# Mutations in a minibinder against Oceanobacillus lactoylglutathione lyase

The starting design was an 86-residue helical minibinder modelled against lactoylglutathione lyase from Oceanobacillus. All structures and binding effects described here were computed, and none was measured.

Target sequence: MQFDHIGIAVYQLRPAISTFTTDLGFRLVSEEVISEEGIRIAKLMNGDVCIELMEPINDHSSISNFLSSRGEGIHHLALKVENYLTYVLSVSNSSLKTIMPNIRVGADQRRVTFLHPRTLHGVLVEICDL

Starting binder sequence: SEEIRKLLLNFFSEEEYEQILSLIKERIREFSEKENRYEFGFRVADEAIEKYGKKLSKKSKTQAKFVLESLYIENFTEYKKEKAAQ

Backbone model:
């Protein structure tokens, strides 16, 4: 298991990209629309530090409720695993709970599973494929 | 994929696996763009468990369903590629 990224919800992608690139020295690596989640993602890197900025592209976006209730901020911590299916199957033998639907496809066509924050001290954790 | 097939054979017979795969492919052809494809796949996995997984324990149903959702995603992706090539 390794750190993959921090996911950050923002109202608008362009100003946020400018802040992190110009003012914090991040490099923009890629942008992607995840249509099923209703989000546009910008992947930024600074050394080994990876963040994914997320903006909603419609009212049904997976981050719309987060933004309306909490404003901009850290949405989730993402951890990558080598044996994704084996790992997430092990979750059923632990105190951790998944959020339905159990599997989605996120950025870079990677399978992702969200772990419920109630089982992780309030942290929304994403488990992603390598 | 062979990984997904091997995992499902822990829960189902070879014959049941082939029937499940056929069911998933049939449901994918019935998919409406009005639906979220991952929520649709969650329901297709539930249907497969209802039809072929009655013998399974509650824990095994939960695990099998997770793998069935992965099988669905694989086949949905393949179907969309094939439709785009036509």
């Amino acid at each position: 298991m390794q750190f993959d990224h921090i996911g950050i919800a923002v109202y608008q992608l362009r100003p946020a990209i400018s802040t992190f690139t110009t003012d914090l020295g991040f490099r923009l690596v890629s942008e992607e629309v995840i249509s099923e989640e209703g989000i546009r993602i910008a992947k930024l890197m600074n050394g080994d530090v990876c963040i994914e900025l997320m903006e909603p592209i419609n009212d049904h976006s997976s981050i719309s409720n987060f933004l309306s209730s909490r404003g901009e901020g850290i949405h989730h911590l993402a951890l990558k695993v080598e044996n994704y299916l084996t790992y997430v199957l092990s979750v059923s033998n632990s105190s951790l709970k998944t959020i339905m639907p159990n599997i989605r496809v996120g950025a870079d066509q990677r399978r992702v599973t969200f772990l419920h924050p109630r089982t992780l001290h309030g942290v929304l954790v994403e488990i992603c494929d390598l | 994929s062979e990984e997904i097939r091997k995992l499902l054979l822990n829960f189902f017979s070879e014959e049941e696996y082939e029937q499940i795969l056929s069911l998933i492919k049939e449901r994918i052809r019935e998919f409406s763009e009005k639906e979220n494809r991952y929520e649709f796949g969650f329901r297709v996995a539930d249907e497969a468990i209802e039809k072929y997984g009655k013998k399974l324990s509650k824990k095994s149903k939960t695990q099998a369903k997770f793998v069935l959702e992965s099988l669905y995603i694989e086949n949905f992706t393949e179907y969309k590629k094939e439709k785009a090539a036509q």

On binder helix 3, R37 lay against target E36, Y38 reached target E36, P101, R104 and V105, and F42 covered the target loop at M100 and P101. Helix 4 ran along target L85, V88, L89, N102 and I103, while helix 1 added contact with target L85. Each variant was made from, and compared with, the best design so far, called the working design.

## R37Q, F66S and I73D

Binder R37 rested on target E36, F66 on target V88, T98, N102 and I103, and I73 on target I103. Predicted affinity was far lower with these mutations, and they were dropped. No reliable binding pose emerged. Putting polar groups in place of two hydrophobic side chains probably disrupted the interface, though no single mutation could be blamed.

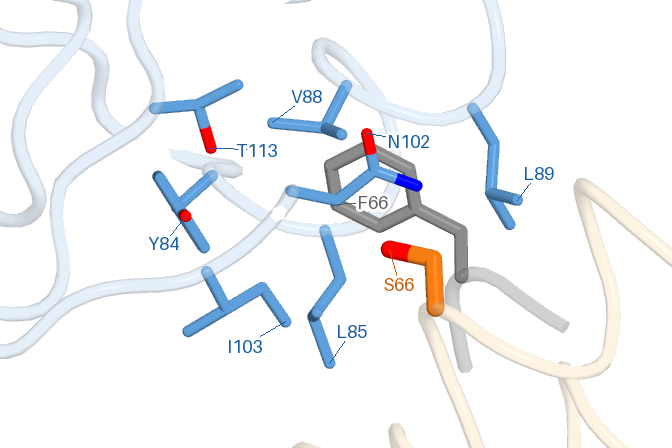
F66S near target Y84, L85, V88, L89, N102 and I103, with the old side chain gray, the new one orange and target residues blue. Throughout, dashed lines are the polar contacts of just the one model drawn; a bond that most other predictions lack is treated as absent in the text.

## V67L

Binder V67, on helix 4, touched target L89. Leucine was predicted to strengthen binding and entered the working design. It kept that contact, while binder F66 gained target L85 and L89 and binder E3 reached L85. Some helix 3 contacts lapsed, but the larger side chain may have improved the fit against the target's leucines.

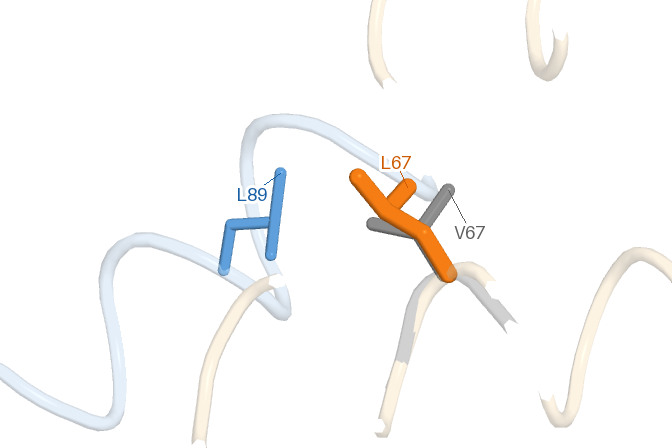
V67L beside target L89.

## R37V

In the working design, binder R37 lay against target E36 and formed a salt bridge with it. Computed binding went up with valine, which was kept. V37 still touched target E36, binder Y38 gained packing and a hydrogen bond with target E37, and binder K81 bonded to target Q109. A compact neighbor may have let Y38 settle more closely, outweighing the lost salt bridge.

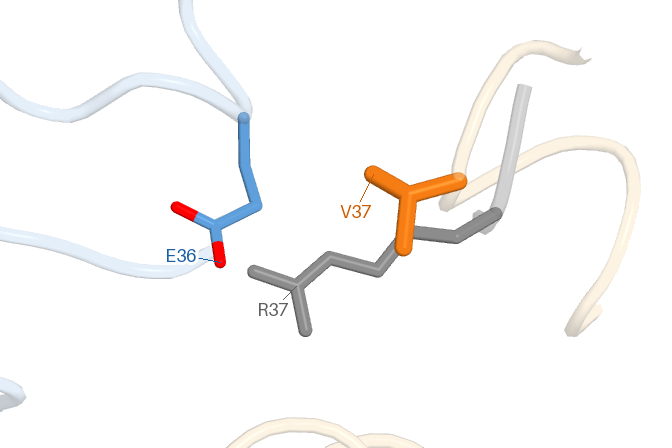
R37V beside target E36.

## F42Y

Binder F42, on helix 3, contacted target M100. The tyrosine variant scored far below the working design in predicted binding and was set aside. Y42 still touched M100, its hydroxyl found no target partner, and binder F66 lost target Y84. These small changes did not explain so large a drop.

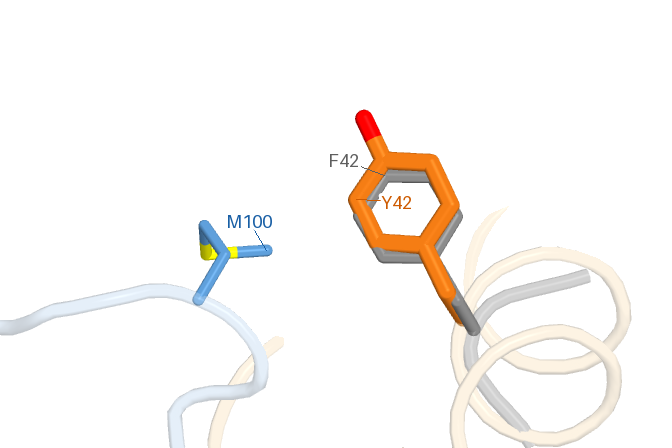
F42Y beside target M100.

## T77L

Binder T77, on helix 4, only grazed target Q109. Leucine was predicted to stabilize the complex and was carried forward. L77 packed against target V105 and Q109, probably burying surface that the shorter, more polar threonine had left uncovered.

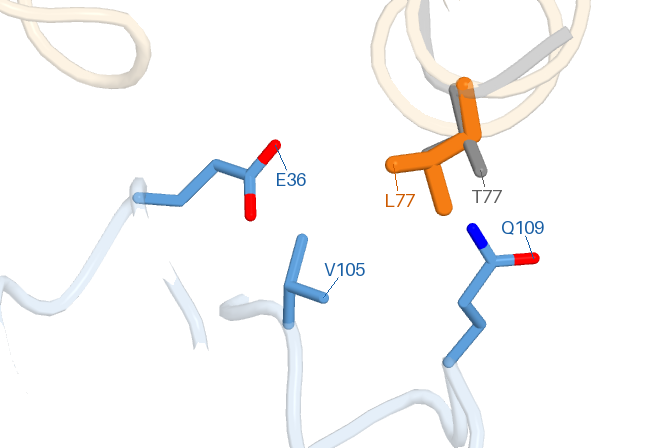
T77L with target E36, V105 and Q109.

## K81R

Binder K81 donated a hydrogen bond to target Q109. With arginine, predicted affinity was lower, so lysine stayed. R81 made the same bond, and binder F66 traded target Y84 for I103. The contacts gave no clear reason for the decline.

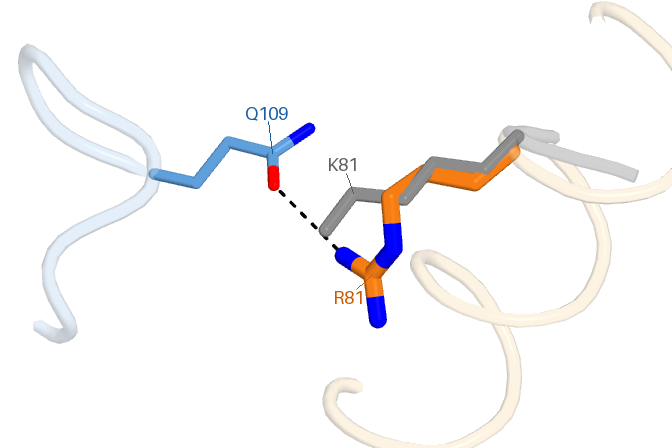
K81R beside target Q109.

## K80R

Binder K80 formed a hydrogen bond with target S35 and a salt bridge with target E36. Computed binding went down sharply with arginine, which was not kept. The salt bridge survived, but the S35 bond disappeared and contacts shifted around binder F66 and L67. Lysine's compact charged tip may serve both partners better than a broad guanidinium group.

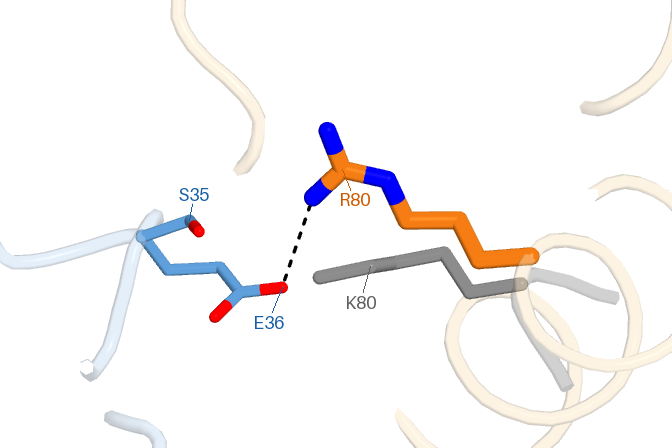
K80R with target S35 and E36.

## F11Y, S70A, I73L and K81R

Binder F11 had no stable target contact, S70 brushed target L85 and I103, I73 touched target V105, and K81 bonded to target Q109. This variant scored above the working design in predicted binding, and all four mutations were adopted.

L73 spread across target I103, R104 and V105, and binder L67 gained target L85, while the mutated positions 11, 70 and 81 behaved as before. Broader hydrophobic packing was a plausible cause, but no mutation was isolated as the source. K81R, unfavorable alone, may simply have been carried along.

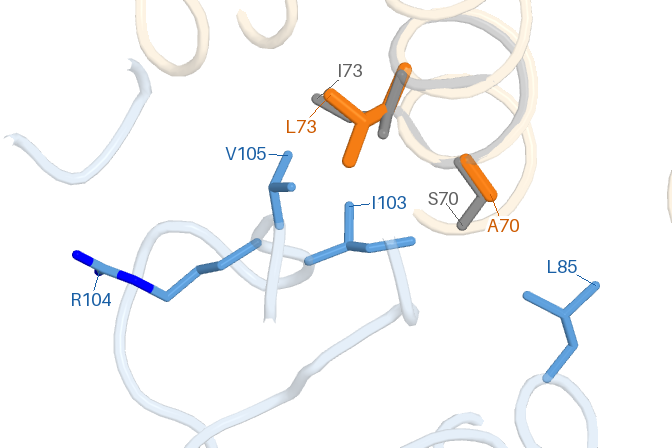
I73L and S70A with target L85, I103, R104 and V105.

## Y38F, L73M, F76R and L77K

Binder Y38 packed widely and hydrogen-bonded to target E37 and the backbone of target V105. Binder L73 covered target I103 to V105, F76 skimmed target E36, and L77 touched V105. The set was predicted to weaken binding and was discarded.

F38 kept the packing but neither hydrogen bond, M73 made only marginal contact, and R76 and K77 had no lasting partners. Losses of both polar and hydrophobic contact probably contributed.

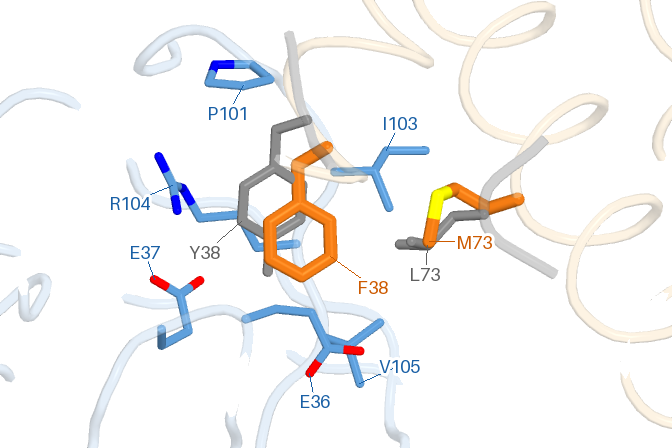
Y38F and L73M with target E36, E37, P101, I103, R104 and V105.

## E16Q, F42Y and E69M

Binder E16 had no persistent target contact, F42 touched target M100, and E69 only brushed target N102 and I103. Predicted affinity was higher, and this variant became the working design.

Y42 now packed on target M100 and P101 and hydrogen-bonded to both the backbone and side chain of target N102. M69 lay against target I103, Q16 stayed unengaged, and binder L73 lost target R104 and V105. Since F42Y alone had fared poorly in an earlier design, its effect seemed to depend on its surroundings, perhaps including the nonpolar M69.

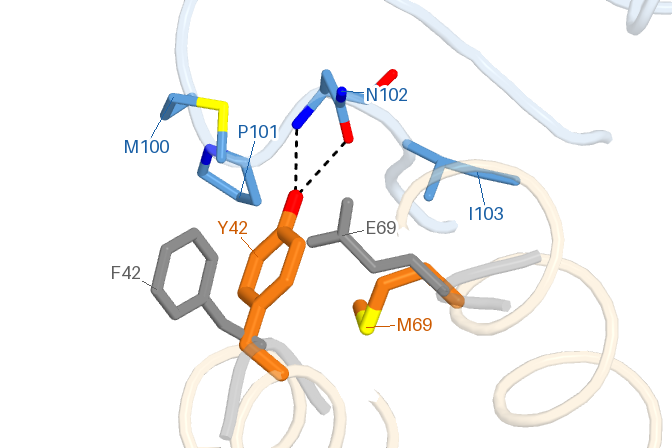
F42Y and E69M with target M100, P101, N102 and I103.

## Y38E

Binder Y38 contacted target E36, E37, P101 and R104, with hydrogen bonds to target E37 and the V105 backbone. Glutamate was predicted to destabilize the complex severely and was rejected. E38 still touched P101 and R104, but lost both bonds and placed a negative charge near target E37. Repulsion likely compounded the loss of the ring.

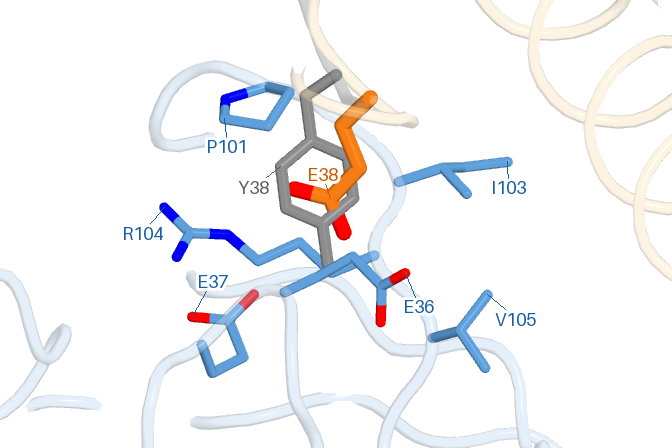
Y38E with target E36, E37, P101, I103, R104 and V105.

## I4V, L7E, Y42Q and L67E

Binder I4 lightly touched target L85 and R111, L7 covered target L85 and T86, Y42 engaged target M100 to N102, and L67 lay on target L85 and L89. Computed binding went down steeply, leaving the working design unchanged. The variant could not be placed on the target with confidence. Two glutamates facing the target's leucines were a likely cause, since burying unpaired charge is costly.

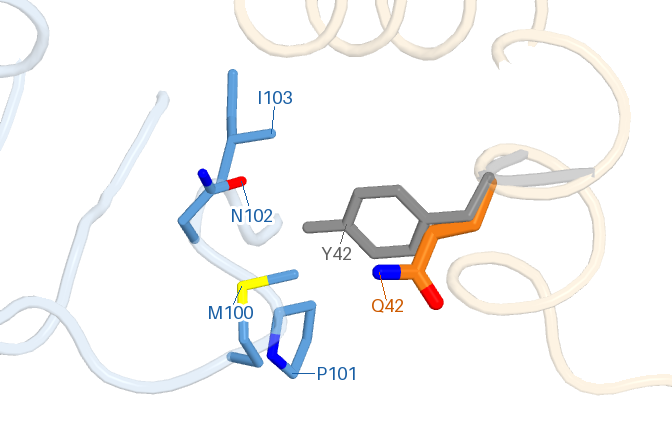
Y42Q with target M100, P101, N102 and I103, the variant superimposed on the earlier design's pose.

## Y38M

Binder Y38 bridged the target's E36–E37 pair and its P101–V105 stretch. With methionine, predicted affinity was much lower, and tyrosine was retained. M38 touched only target E36 and V105 and made neither of tyrosine's hydrogen bonds. Because an uncharged replacement also fared badly, the position appeared to need the ring, its hydroxyl or both.

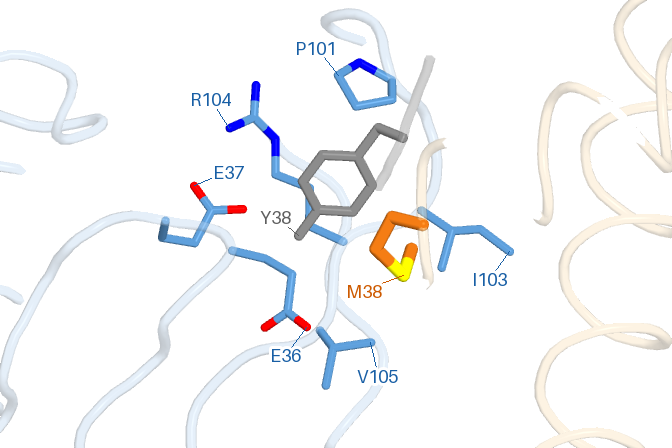
Y38M with target E36, E37, P101, I103, R104 and V105.

## Y42G

Binder Y42 rested on target M100 and P101 and bonded to target N102. Computed binding was essentially unchanged with glycine, and the working design kept tyrosine. G42 made no consistent target contact. Despite its many interactions, Y42 apparently added little net benefit, which argued against crediting it with the earlier gain.

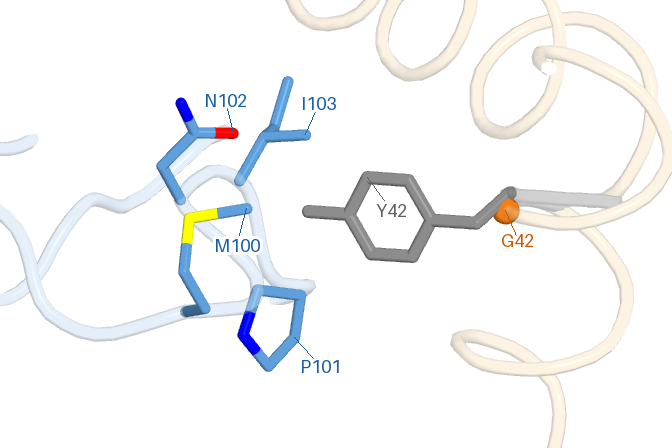
Y42G with target M100, P101, N102 and I103.

## V37D, Q63M, L73V and R81T

Binder V37 touched target E36, Q63 target L89 and L73 target I103, while R81 bonded to target Q109. The variant scored far below the working design in predicted binding and was abandoned. D37 brought like charge close to target E36, V73 hardly reached the target, and T81 lost the bond, although M63 kept L89. Repulsion and shortened side chains may both have mattered.

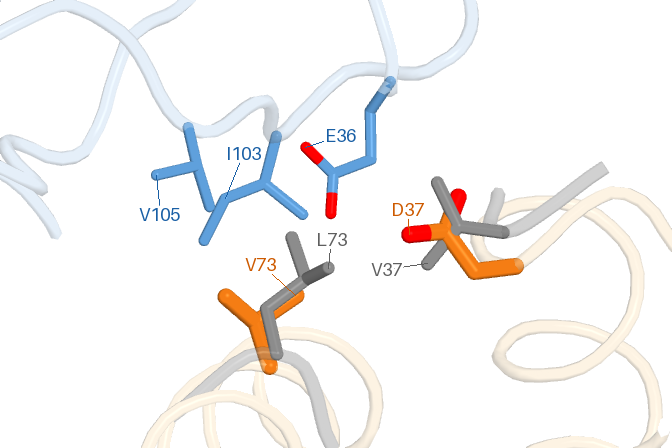
L73V and V37D with target E36, I103 and V105.

## E3D, V37F, M69F and R81Y

Binder E3 touched target L85 and formed a salt bridge with target R111. Binder V37 met target E36, M69 met target I103, and R81 bonded to target Q109. These mutations were predicted to weaken binding greatly, and none was kept.

Both phenylalanines preserved the old contacts, but D3 and Y81 disengaged and binder L73 lost target I103. New contacts from binder E2 to target N83, Y84 and L85 evidently did not compensate.

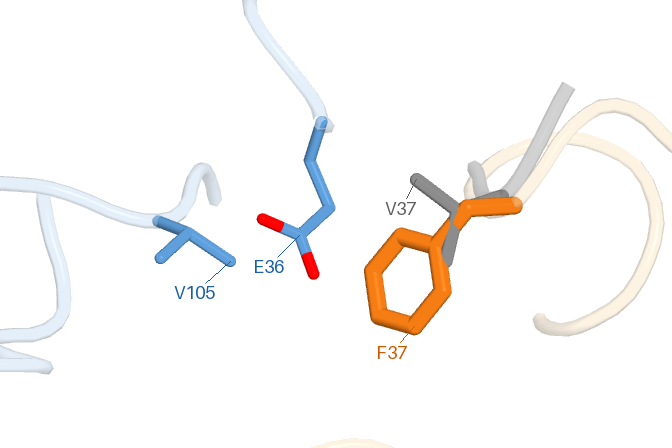
V37F with target E36 and V105.

## L73E, L77N and R81Q

Along helix 4, binder L73 contacted target I103, L77 contacted target V105 and Q109, and R81 bonded to Q109. Predicted affinity was far lower, so the working design stood. Modelling yielded no dependable pose. As in the variant containing I73D, an acid faced hydrophobic surface, which probably hurt alongside the loss of L77.

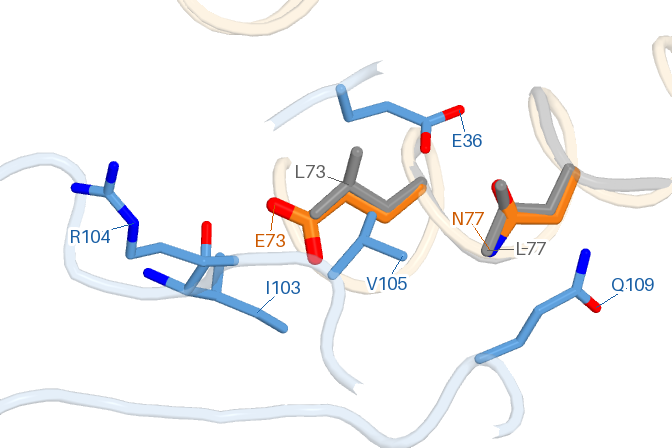
L73E and L77N with target E36, I103, R104, V105 and Q109, the variant overlaid on the earlier design's pose.

## Q63Y, F66M and L77R

Binder Q63 touched target L89, F66 spanned target Y84, L85, V88, L89, N102 and I103, and L77 covered target V105 and Q109. Computed binding went down markedly, and the set was dropped.

Y63 added a hydrogen bond to target S92 and R77 one to the target Q109 backbone, but M66 retained only V88, L89 and I103. Binder L67 and M69 also lost contacts. The new bonds apparently could not offset the thinner hydrophobic packing.

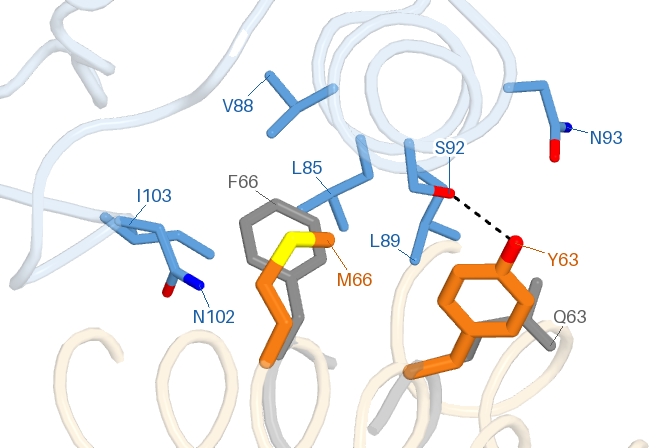
F66M and Q63Y with target L85, V88, L89, S92, N93, N102 and I103.

## Y38F, F66L and M69E

Binder Y38 bonded to target E37 and V105, F66 bridged the target's Y84–L89 helix and N102–I103 loop, and M69 touched target I103. The combination was predicted to destabilize the complex strongly and was not adopted.

F38 again lacked its hydrogen bonds, and L66 no longer reached target Y84 or L85. E69 gave up I103 and bonded to target N102, while binder Y42 lost its own N102 bonds. Any of these changes could have contributed.

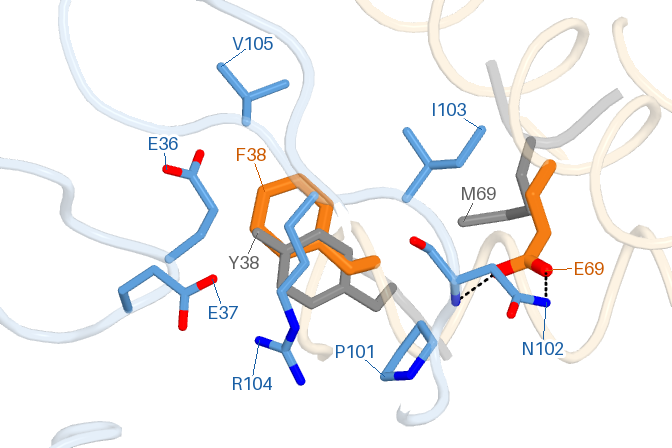
Y38F and M69E with target E36, E37, P101, N102, I103, R104 and V105.

## The final design

The best design overall carried F11Y, E16Q, R37V, F42Y, V67L, E69M, S70A, I73L, T77L and K81R. Its predicted affinity was far higher than that of the starting design, and its interface was modelled with confidence.

Final binder sequence: SEEIRKLLLNYFSEEQYEQILSLIKERIREFSEKENVYEFGYRVADEAIEKYGKKLSKKSKTQAKFLLMALYLENFLEYKREKAAQ

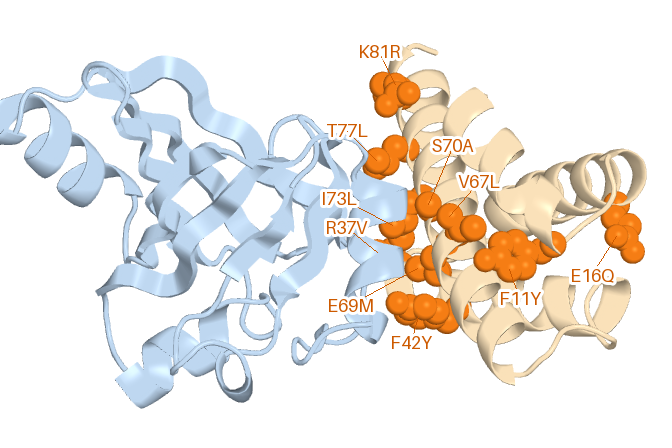
The final complex, with the target pale blue, the binder pale orange and side chains differing from the start as orange spheres.

## What the predictions favored

The predictions favored continuous hydrophobic cover of target L85, V88, L89, I103 and V105. Binder F66 sat at its center, flanked by L7, L67, M69, L73 and L77. The leucines at 67 and 77 each improved computed binding alone. Support for the others, including the aromatic ring at 66, came from variants with several mutations.

Near the target's acidic E36 and E37, the preferred binder residues were a compact valine at 37, tyrosine at 38 for both packing and hydrogen bonding, and lysine at 80 to reach target S35 and E36. At the edges, binder E3 paired with target R111 and a long basic side chain at 81 bonded to target Q109, though neither contact was shown to be essential. Binder position 42 could do without a side chain in the final design.

The predictions argued against acidic binder residues near target E36 and E37, charged or small polar residues over the hydrophobic surface, and giving up packing for extra hydrogen bonds. Even conservative swaps such as K80R could sharply lower predicted affinity.